Designing a minibinder against a Bacillales DNA-binding protein

The surface this binder covers on its target, a DNA-binding protein from Bacillales, is part helix and part strand, with a short turn joining the strands. It is rich in arginine and lysine, interspersed with tyrosines and aliphatic side chains. The binder is a helical miniprotein of 91 residues. All structures and binding effects here are computed rather than measured, so they may be mistaken.

Target sequence: MQRTVITPPEAAEFLGIHKETVYIMCRTNRLPHFRVGKKIYFRVDSLNEWINKQINESVQPINEEEA

Starting binder: MSLDTIVAILEEGDLSPDMLEYMAKSALRRYRDELSPRERRRLRRFRRRAKALDEAPDNDEAANREVDRVEREFARVVERFERRRRAAAAQ

Predicted structure:
């Protein structure tokens, strides 16, 4: 069974970073997330897209005109 | 998590119960020796309440309102503690 939606502790484990960092990045709109009521969740495919963007941004931008 | 970070996050508001639990736990661990017995008791209670709210059904309206109450009460304790720490450091 595939998990397509994960919680903040699971997102932290998935990304290999501290949960504190996950939350701060959500607050600053640097990590894709959504809410159901007060609870925060993440789509795994959105996190993978975000990872790809971080990789691209870590190299000098060349011909990147759109996000 | 540092106290400055906790304060900054609380100023933004609209916290998840998972984050409230984490922040209460972090404050208890990091500032144990500086927190009063009353503050420690209140933070442990906030942590328990936040944990229970994180386990509640996702679309429970009463739980969502309780998250807001815990957030406000937690913020008051943290703000008073932060002010007390600053006053002590200035002495």
């Amino acid at each position: 069974m595939q998990r397509t939606v994960i919680t903040p502790p699971e997102a932290a484990e998935f990304l290999g970073i501290h949960k504190e960092t996950v939350y701060i990045m959500c607050r600053t709109n640097r990590l894709p997330h959504f809410r159901v009521g007060k609870k925060i969740y993440f789509r795994v495919d959105s996190l993978n897209e975000w990872i790809n963007k971080q990789i691209n941004e870590s190299v000098q931008p060349i011909n990147e005109e759109e996000a | 998590m540092s106290l400055d970070t906790i304060v900054a996050i609380l100023e933004e508001g609209d916290l998840s119960p998972d984050m409230l639990e984490y922040m209460a736990k972090s404050a208890l661990r990091r500032y144990r020796d500086e927190l009063s017995p009353r503050e420690r008791r209140r933070l442990r209670r906030f942590r328990r309440r936040a944990k229970a709210l994180d386990e509640a059904p996702d679309n429970d309206e009463a739980a969502n309102r309780e998250v807001d109450r815990v957030e406000r009460e937690f913020a008051r304790v943290v703000e008073r503690f932060e002010r007390r720490r600053r006053a002590a450091a200035a002495q």

The first candidate is E12Q+D14N+L15V, and its affinity is estimated to be higher than that of the starting design. In binder helix 1, Gln12 trades the glutamate's salt bridge to target Arg27 for a hydrogen bond. In the following loop, Asn14 likewise replaces salt bridges to target Arg35 and Lys38 with hydrogen bonds, while keeping its backbone bonds to Arg27 and Arg35. Binder Val15, like the leucine before it, only grazes the target. Neutral amides seem to suit this basic patch, though no single substitution can take the credit. All three are carried forward.

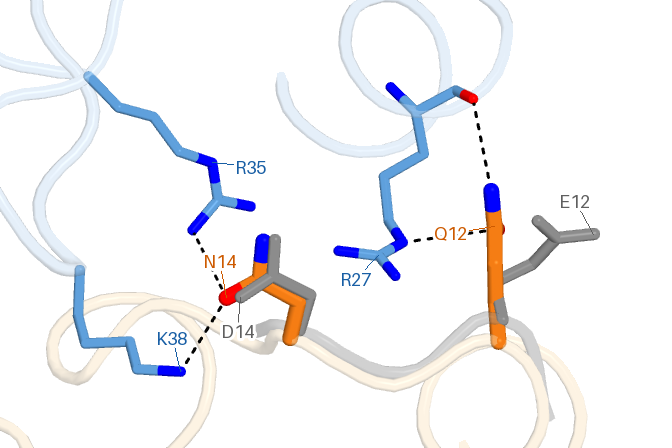
D14N and E12Q beside target Arg27, Arg35 and Lys38, with old side chains in gray, new ones in orange and target residues in blue. These views use one predicted model apiece and draw its polar contacts as dashes; the text goes by what most predictions agree on, which may be fewer bonds.

The I9V+M19Q+E55R candidate should bind far less tightly than the best design so far. Binder Val9 gains contact with target Arg27, Gln19 in helix 2 lies against target Tyr23 as the methionine did, and position 55 stays at the fringe. Binder Asn14 loses its backbone hydrogen bond to Arg27, which may contribute to the drop.

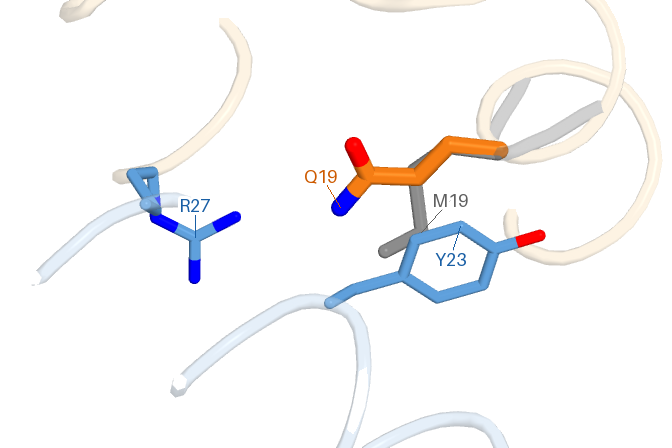
M19Q with target Tyr23 and Arg27.

With M1N+Y22N+V67D, binding would probably be compromised. The binder's first residue no longer rests on target Glu20, although Asn22 in helix 2 hydrogen-bonds to it. In helix 4, Asp67 and Glu71 form salt bridges with target Lys38, while binder Asn14 loses its hydrogen bond to that lysine. The acids may be drawing Lys38 away from an existing partner.

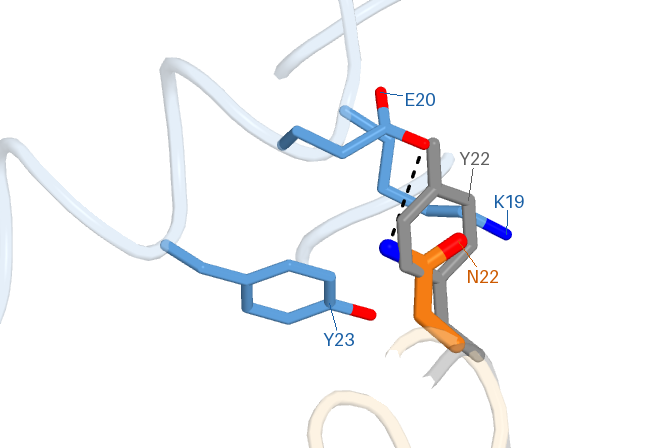
Y22N with target Lys19, Glu20 and Tyr23.

Adding Y22N+N64D should make binding much weaker. Beforehand, binder Tyr22 lies across target Lys19 and Glu20, and Asn64 in helix 4 hydrogen-bonds to the backbone of target Lys38. The candidate cannot be placed reliably on the target, so its contacts are unknown. Losing the broad tyrosine ring could matter, as could replacing an amide with a carboxylate that cannot donate a hydrogen bond.

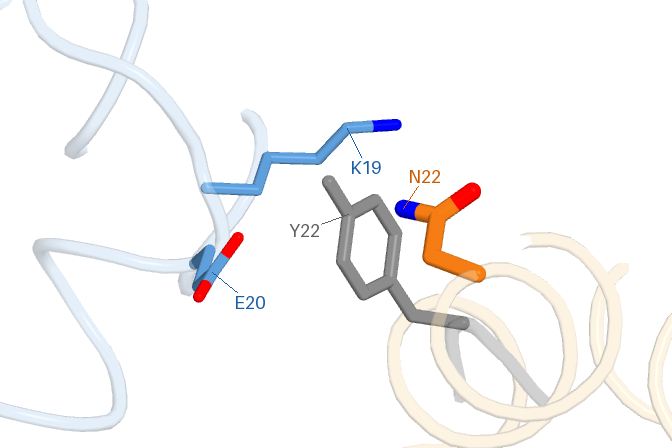
Y22N with target Lys19 and Glu20.

The affinity of N14Q+Y22W+D68V is estimated to be far lower than that of the best design so far. Binder Gln14, a methylene longer than asparagine, loses the backbone bond to target Arg27 and the side-chain bond to Arg35. Val68 in helix 4 gives up the aspartate's salt bridge to target Lys38, while Trp22 covers the same residues as the tyrosine. The lost polar contacts are the likeliest explanation.

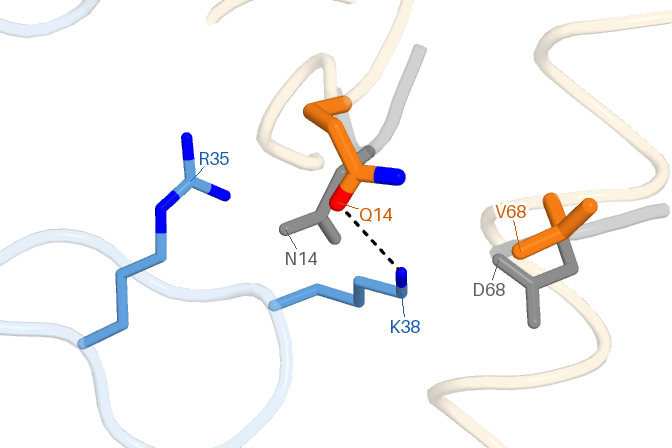
N14Q and D68V with target Arg35 and Lys38.

The Q12M+P57L+D68P candidate should bind much less tightly than the best design so far, and it yields no dependable model of the complex. Methionine lacks the amide with which binder Gln12 bonds to target Arg27. Proline at 68 removes the charge that pairs with target Lys38 and may also distort helix 4. Binder Pro57 only brushes target Lys39, though replacing it could loosen its loop.

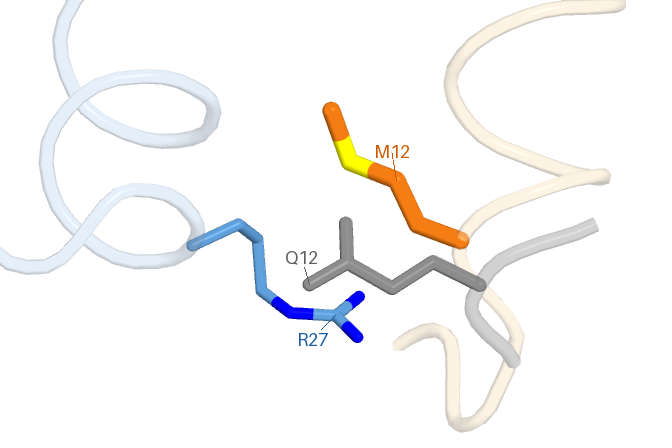
Q12M with target Arg27.

If M1Y+Q12F+D68V were made, binding would probably be severely compromised. The binder residues being replaced contact target Glu20, Arg27 and Lys38, respectively, and where the new ones sit is uncertain. Neither phenylalanine nor valine can reproduce the polar bond of its predecessor. Every candidate lacking Asp68 has fared badly, but always with other substitutions alongside.

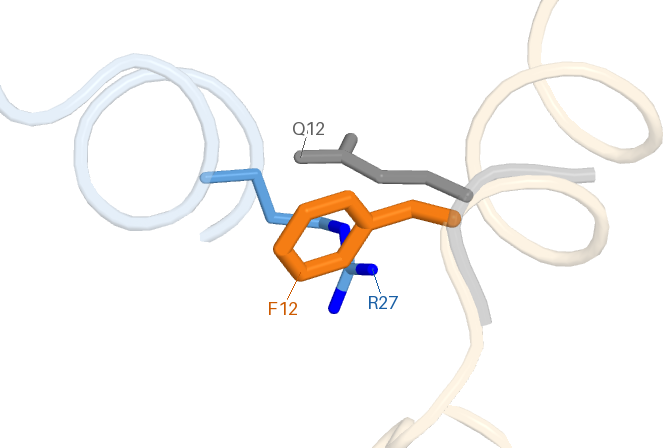
Q12F with target Arg27, the variant overlaid on the earlier design's pose.

Adding M19L should make binding tighter. Leucine sits against target Tyr23 just as methionine does, while elsewhere binder Asn59 gains contact with target Gly37 and binder Asp18 loses contact with target Pro9. Leucine favors helices and has less flexibility to lose on binding, which may help, but the contacts alone do not settle the reason. M19L is carried forward.

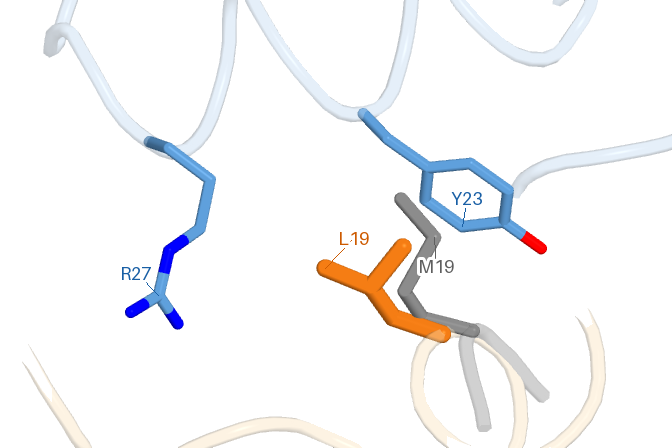
M19L with target Tyr23 and Arg27.

The affinity of T5E is estimated to be close to that of the best design so far. Thr5 in binder helix 1 hardly reaches target Ile24, and the glutamate ends up near target Glu20. Any repulsion between the two acids seems to cost little, perhaps because water screens them at the edge of the interface. Thr5 stays.

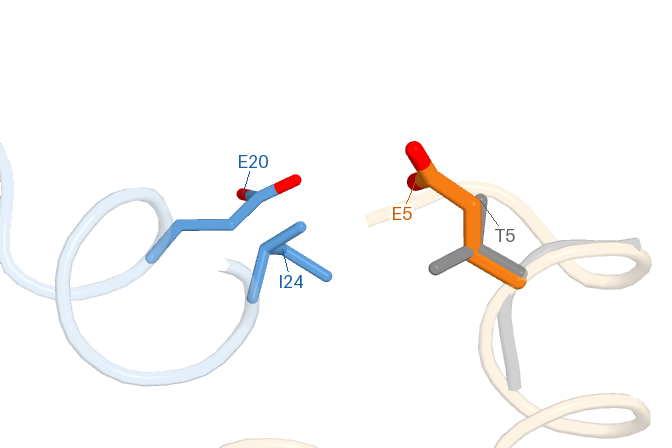
T5E with target Glu20 and Ile24.

The L19E candidate should bind about as well as the best design so far. Glutamate keeps the contact with target Tyr23, reaches Ile40 and forms a salt bridge with Arg27. Nearby, binder Asp18 leaves Tyr23 and pairs with target Lys19, and binder Asn14 loses its side-chain bond to target Arg35. Gains and losses appear to cancel. Leu19 stays, although this position evidently need not be hydrophobic.

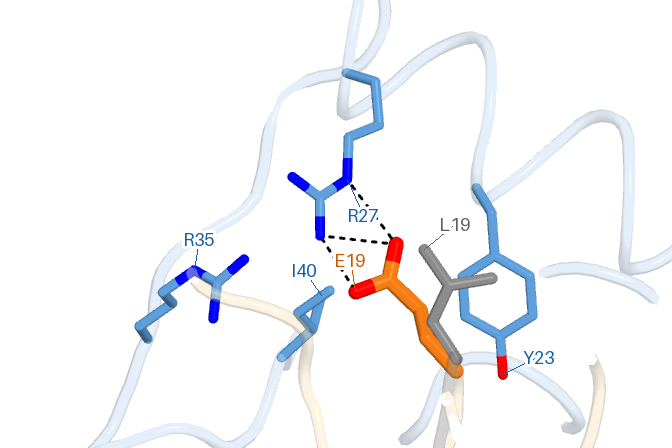
L19E with target Tyr23, Arg27, Arg35 and Ile40.

With D58P+F74M, binding would probably be improved. In the loop after binder helix 3, Pro58 still lies against target Val36 and Tyr41, but gives up the aspartate's salt bridge to Lys39 and hydrogen bond to Tyr41. A nonpolar ring plausibly suits this patch and may stiffen the loop. Position 74 in helix 4 makes no lasting target contact before or after, yet it could act through the fold, so the credit cannot be divided. Both are carried forward.

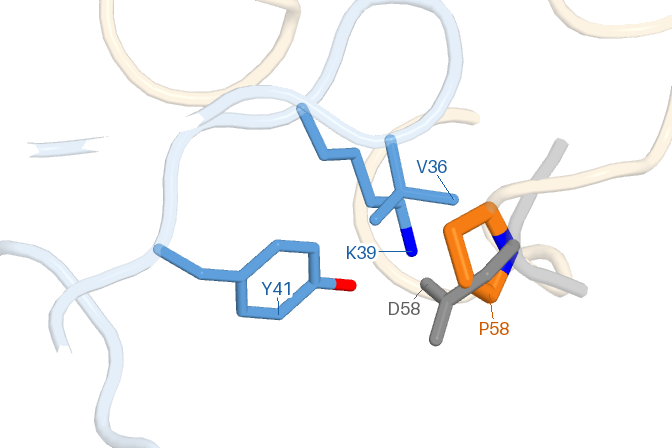
D58P with target Val36, Lys39 and Tyr41.

Adding A56M should make little difference to binding. This binder loop residue hydrogen-bonds to target Lys39 through its backbone, and methionine does so just as alanine does. The longer side chain finds no target contact of its own, and Ala56 stays.

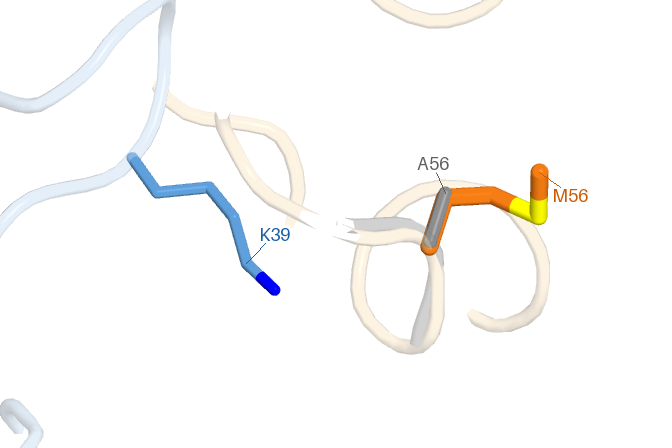
A56M with target Lys39.

The affinity of Q12R+L19M+A56M is estimated to be lower than that of the best design so far. Binder Arg12 hydrogen-bonds to the backbone of target Arg27 but puts a positive charge beside it. Met19 touches target Lys19 and Tyr23, while binder Tyr22 loses contact with Tyr23. Since A56M looks neutral alone, the likely costs are charge repulsion and the reversal of M19L.

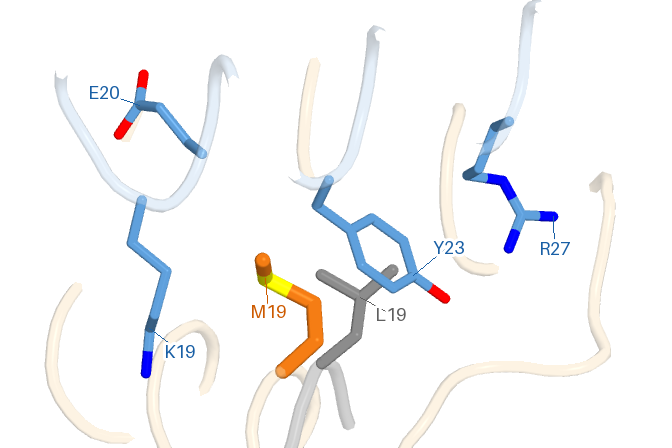
L19M with target Lys19, Glu20, Tyr23 and Arg27.

The A56P candidate should bind far less tightly than the best design so far. No trustworthy bound arrangement emerges, so the explanation rests on chemistry. Alanine and methionine both support the backbone bond to target Lys39, whereas proline has no backbone NH and restricts the shape of the chain. Either property could disrupt that bond, even though proline is accommodated at nearby binder position 58.

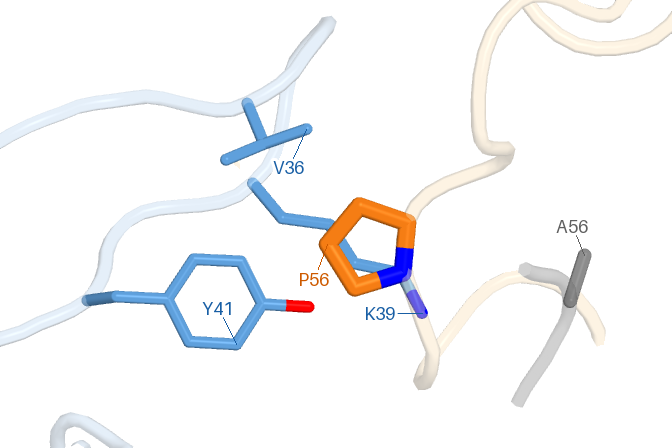
A56P with target Val36, Lys39 and Tyr41, the variant overlaid on the earlier design's pose.

If D18Y were made, binding would probably be badly compromised. Asp18 in binder helix 2 hydrogen-bonds to target Tyr23, whereas tyrosine leans on target Lys19 and Tyr23 without that bond. Binder Met1 also comes away from target Glu20, and Asn14 loses its backbone bond to target Arg27 and its side-chain bond to Arg35. The bulky ring seems to push neighboring parts of the interface out of position.

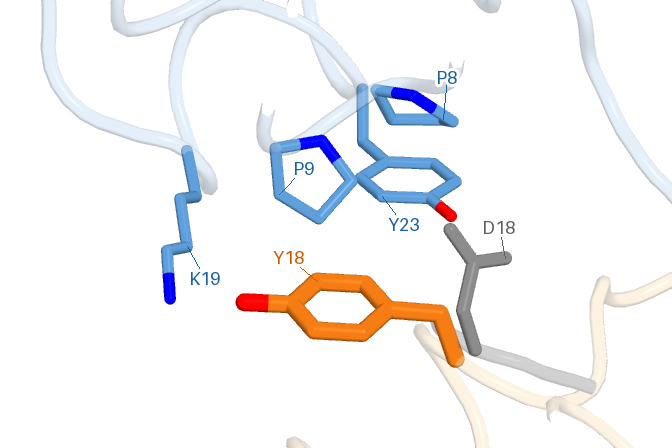
D18Y with target Pro8, Pro9, Lys19 and Tyr23.

Adding A27L+E82N should leave binding about the same. These positions, in binder helices 2 and 4, have no persistent contact with the target before or after, which fits the outcome. Neither substitution is kept.

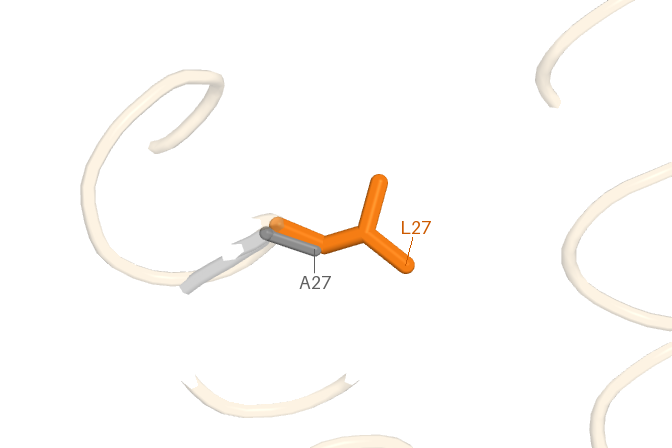
A27L, with no target residue close enough to be drawn.

The affinity of Q12M+E55Y+V67Q is estimated to be far lower than that of the best design so far. The candidate removes the Gln12 amide that bonds to target Arg27, puts a polar residue where Val67 rests on target Lys38, and adds bulk at position 55 near target Lys39. Its modelled placement is too uncertain to show which change matters most.

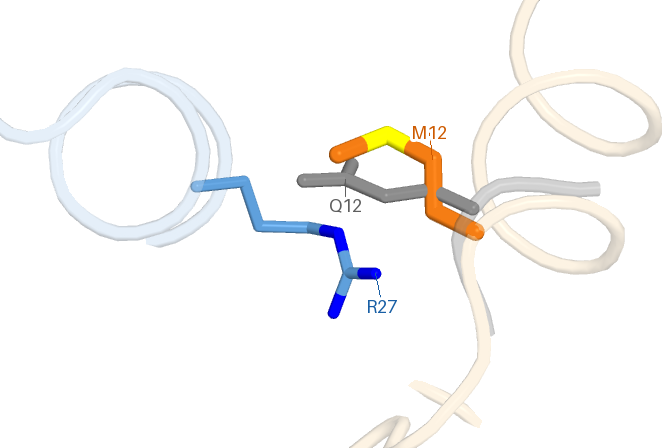
Q12M with target Arg27, the variant overlaid on the earlier design's pose.

The best design overall carries E12Q+D14N+L15V+M19L+D58P+F74M and is predicted to bind far more tightly than the starting design, with a confidently modelled interface.

Final binder: MSLDTIVAILEQGNVSPDLLEYMAKSALRRYRDELSPRERRRLRRFRRRAKALDEAPPNDEAANREVDRVEREMARVVERFERRRRAAAAQ

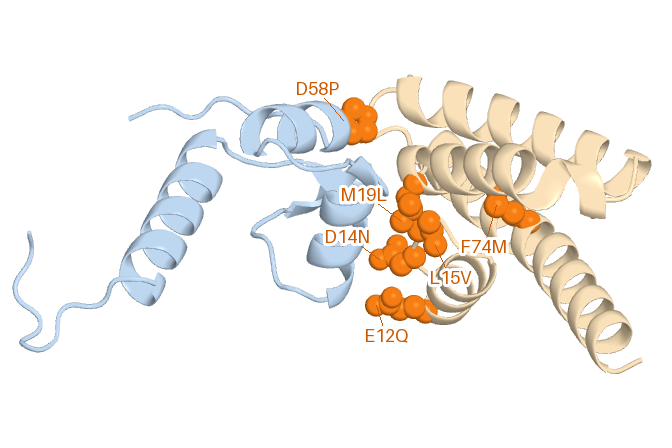
The whole final complex, with the target in pale blue, the binder in pale orange and side chains that differ from the start as orange spheres.

Against the target's Arg27, Arg35 and Lys38, the predictions favor well-placed hydrogen bonds over simply adding negative charge. That means neutral amides at binder positions 12 and 14, with the backbone of residues 13 and 14 free to engage Arg27, and Asn64, Val67 and Asp68 retained around Lys38. On the target helix bearing Lys19, Glu20 and Tyr23, they favor a small hydrogen-bonding aspartate at binder position 18, leucine at 19 (glutamate does about as well) and tyrosine at 22. Along the strands, they favor backbone bonds from binder positions 54 and 56 to target Lys39, and Pro58, tested only together with Met74, against target Val36 and Tyr41.

The predictions argue most clearly against proline at binder position 56 and a bulky ring at 18. They also disfavor hydrophobic or positive residues at 12, a longer side chain at 14, and replacing Tyr22, Val67 or Asp68, though those warnings come only from candidates with several substitutions at once.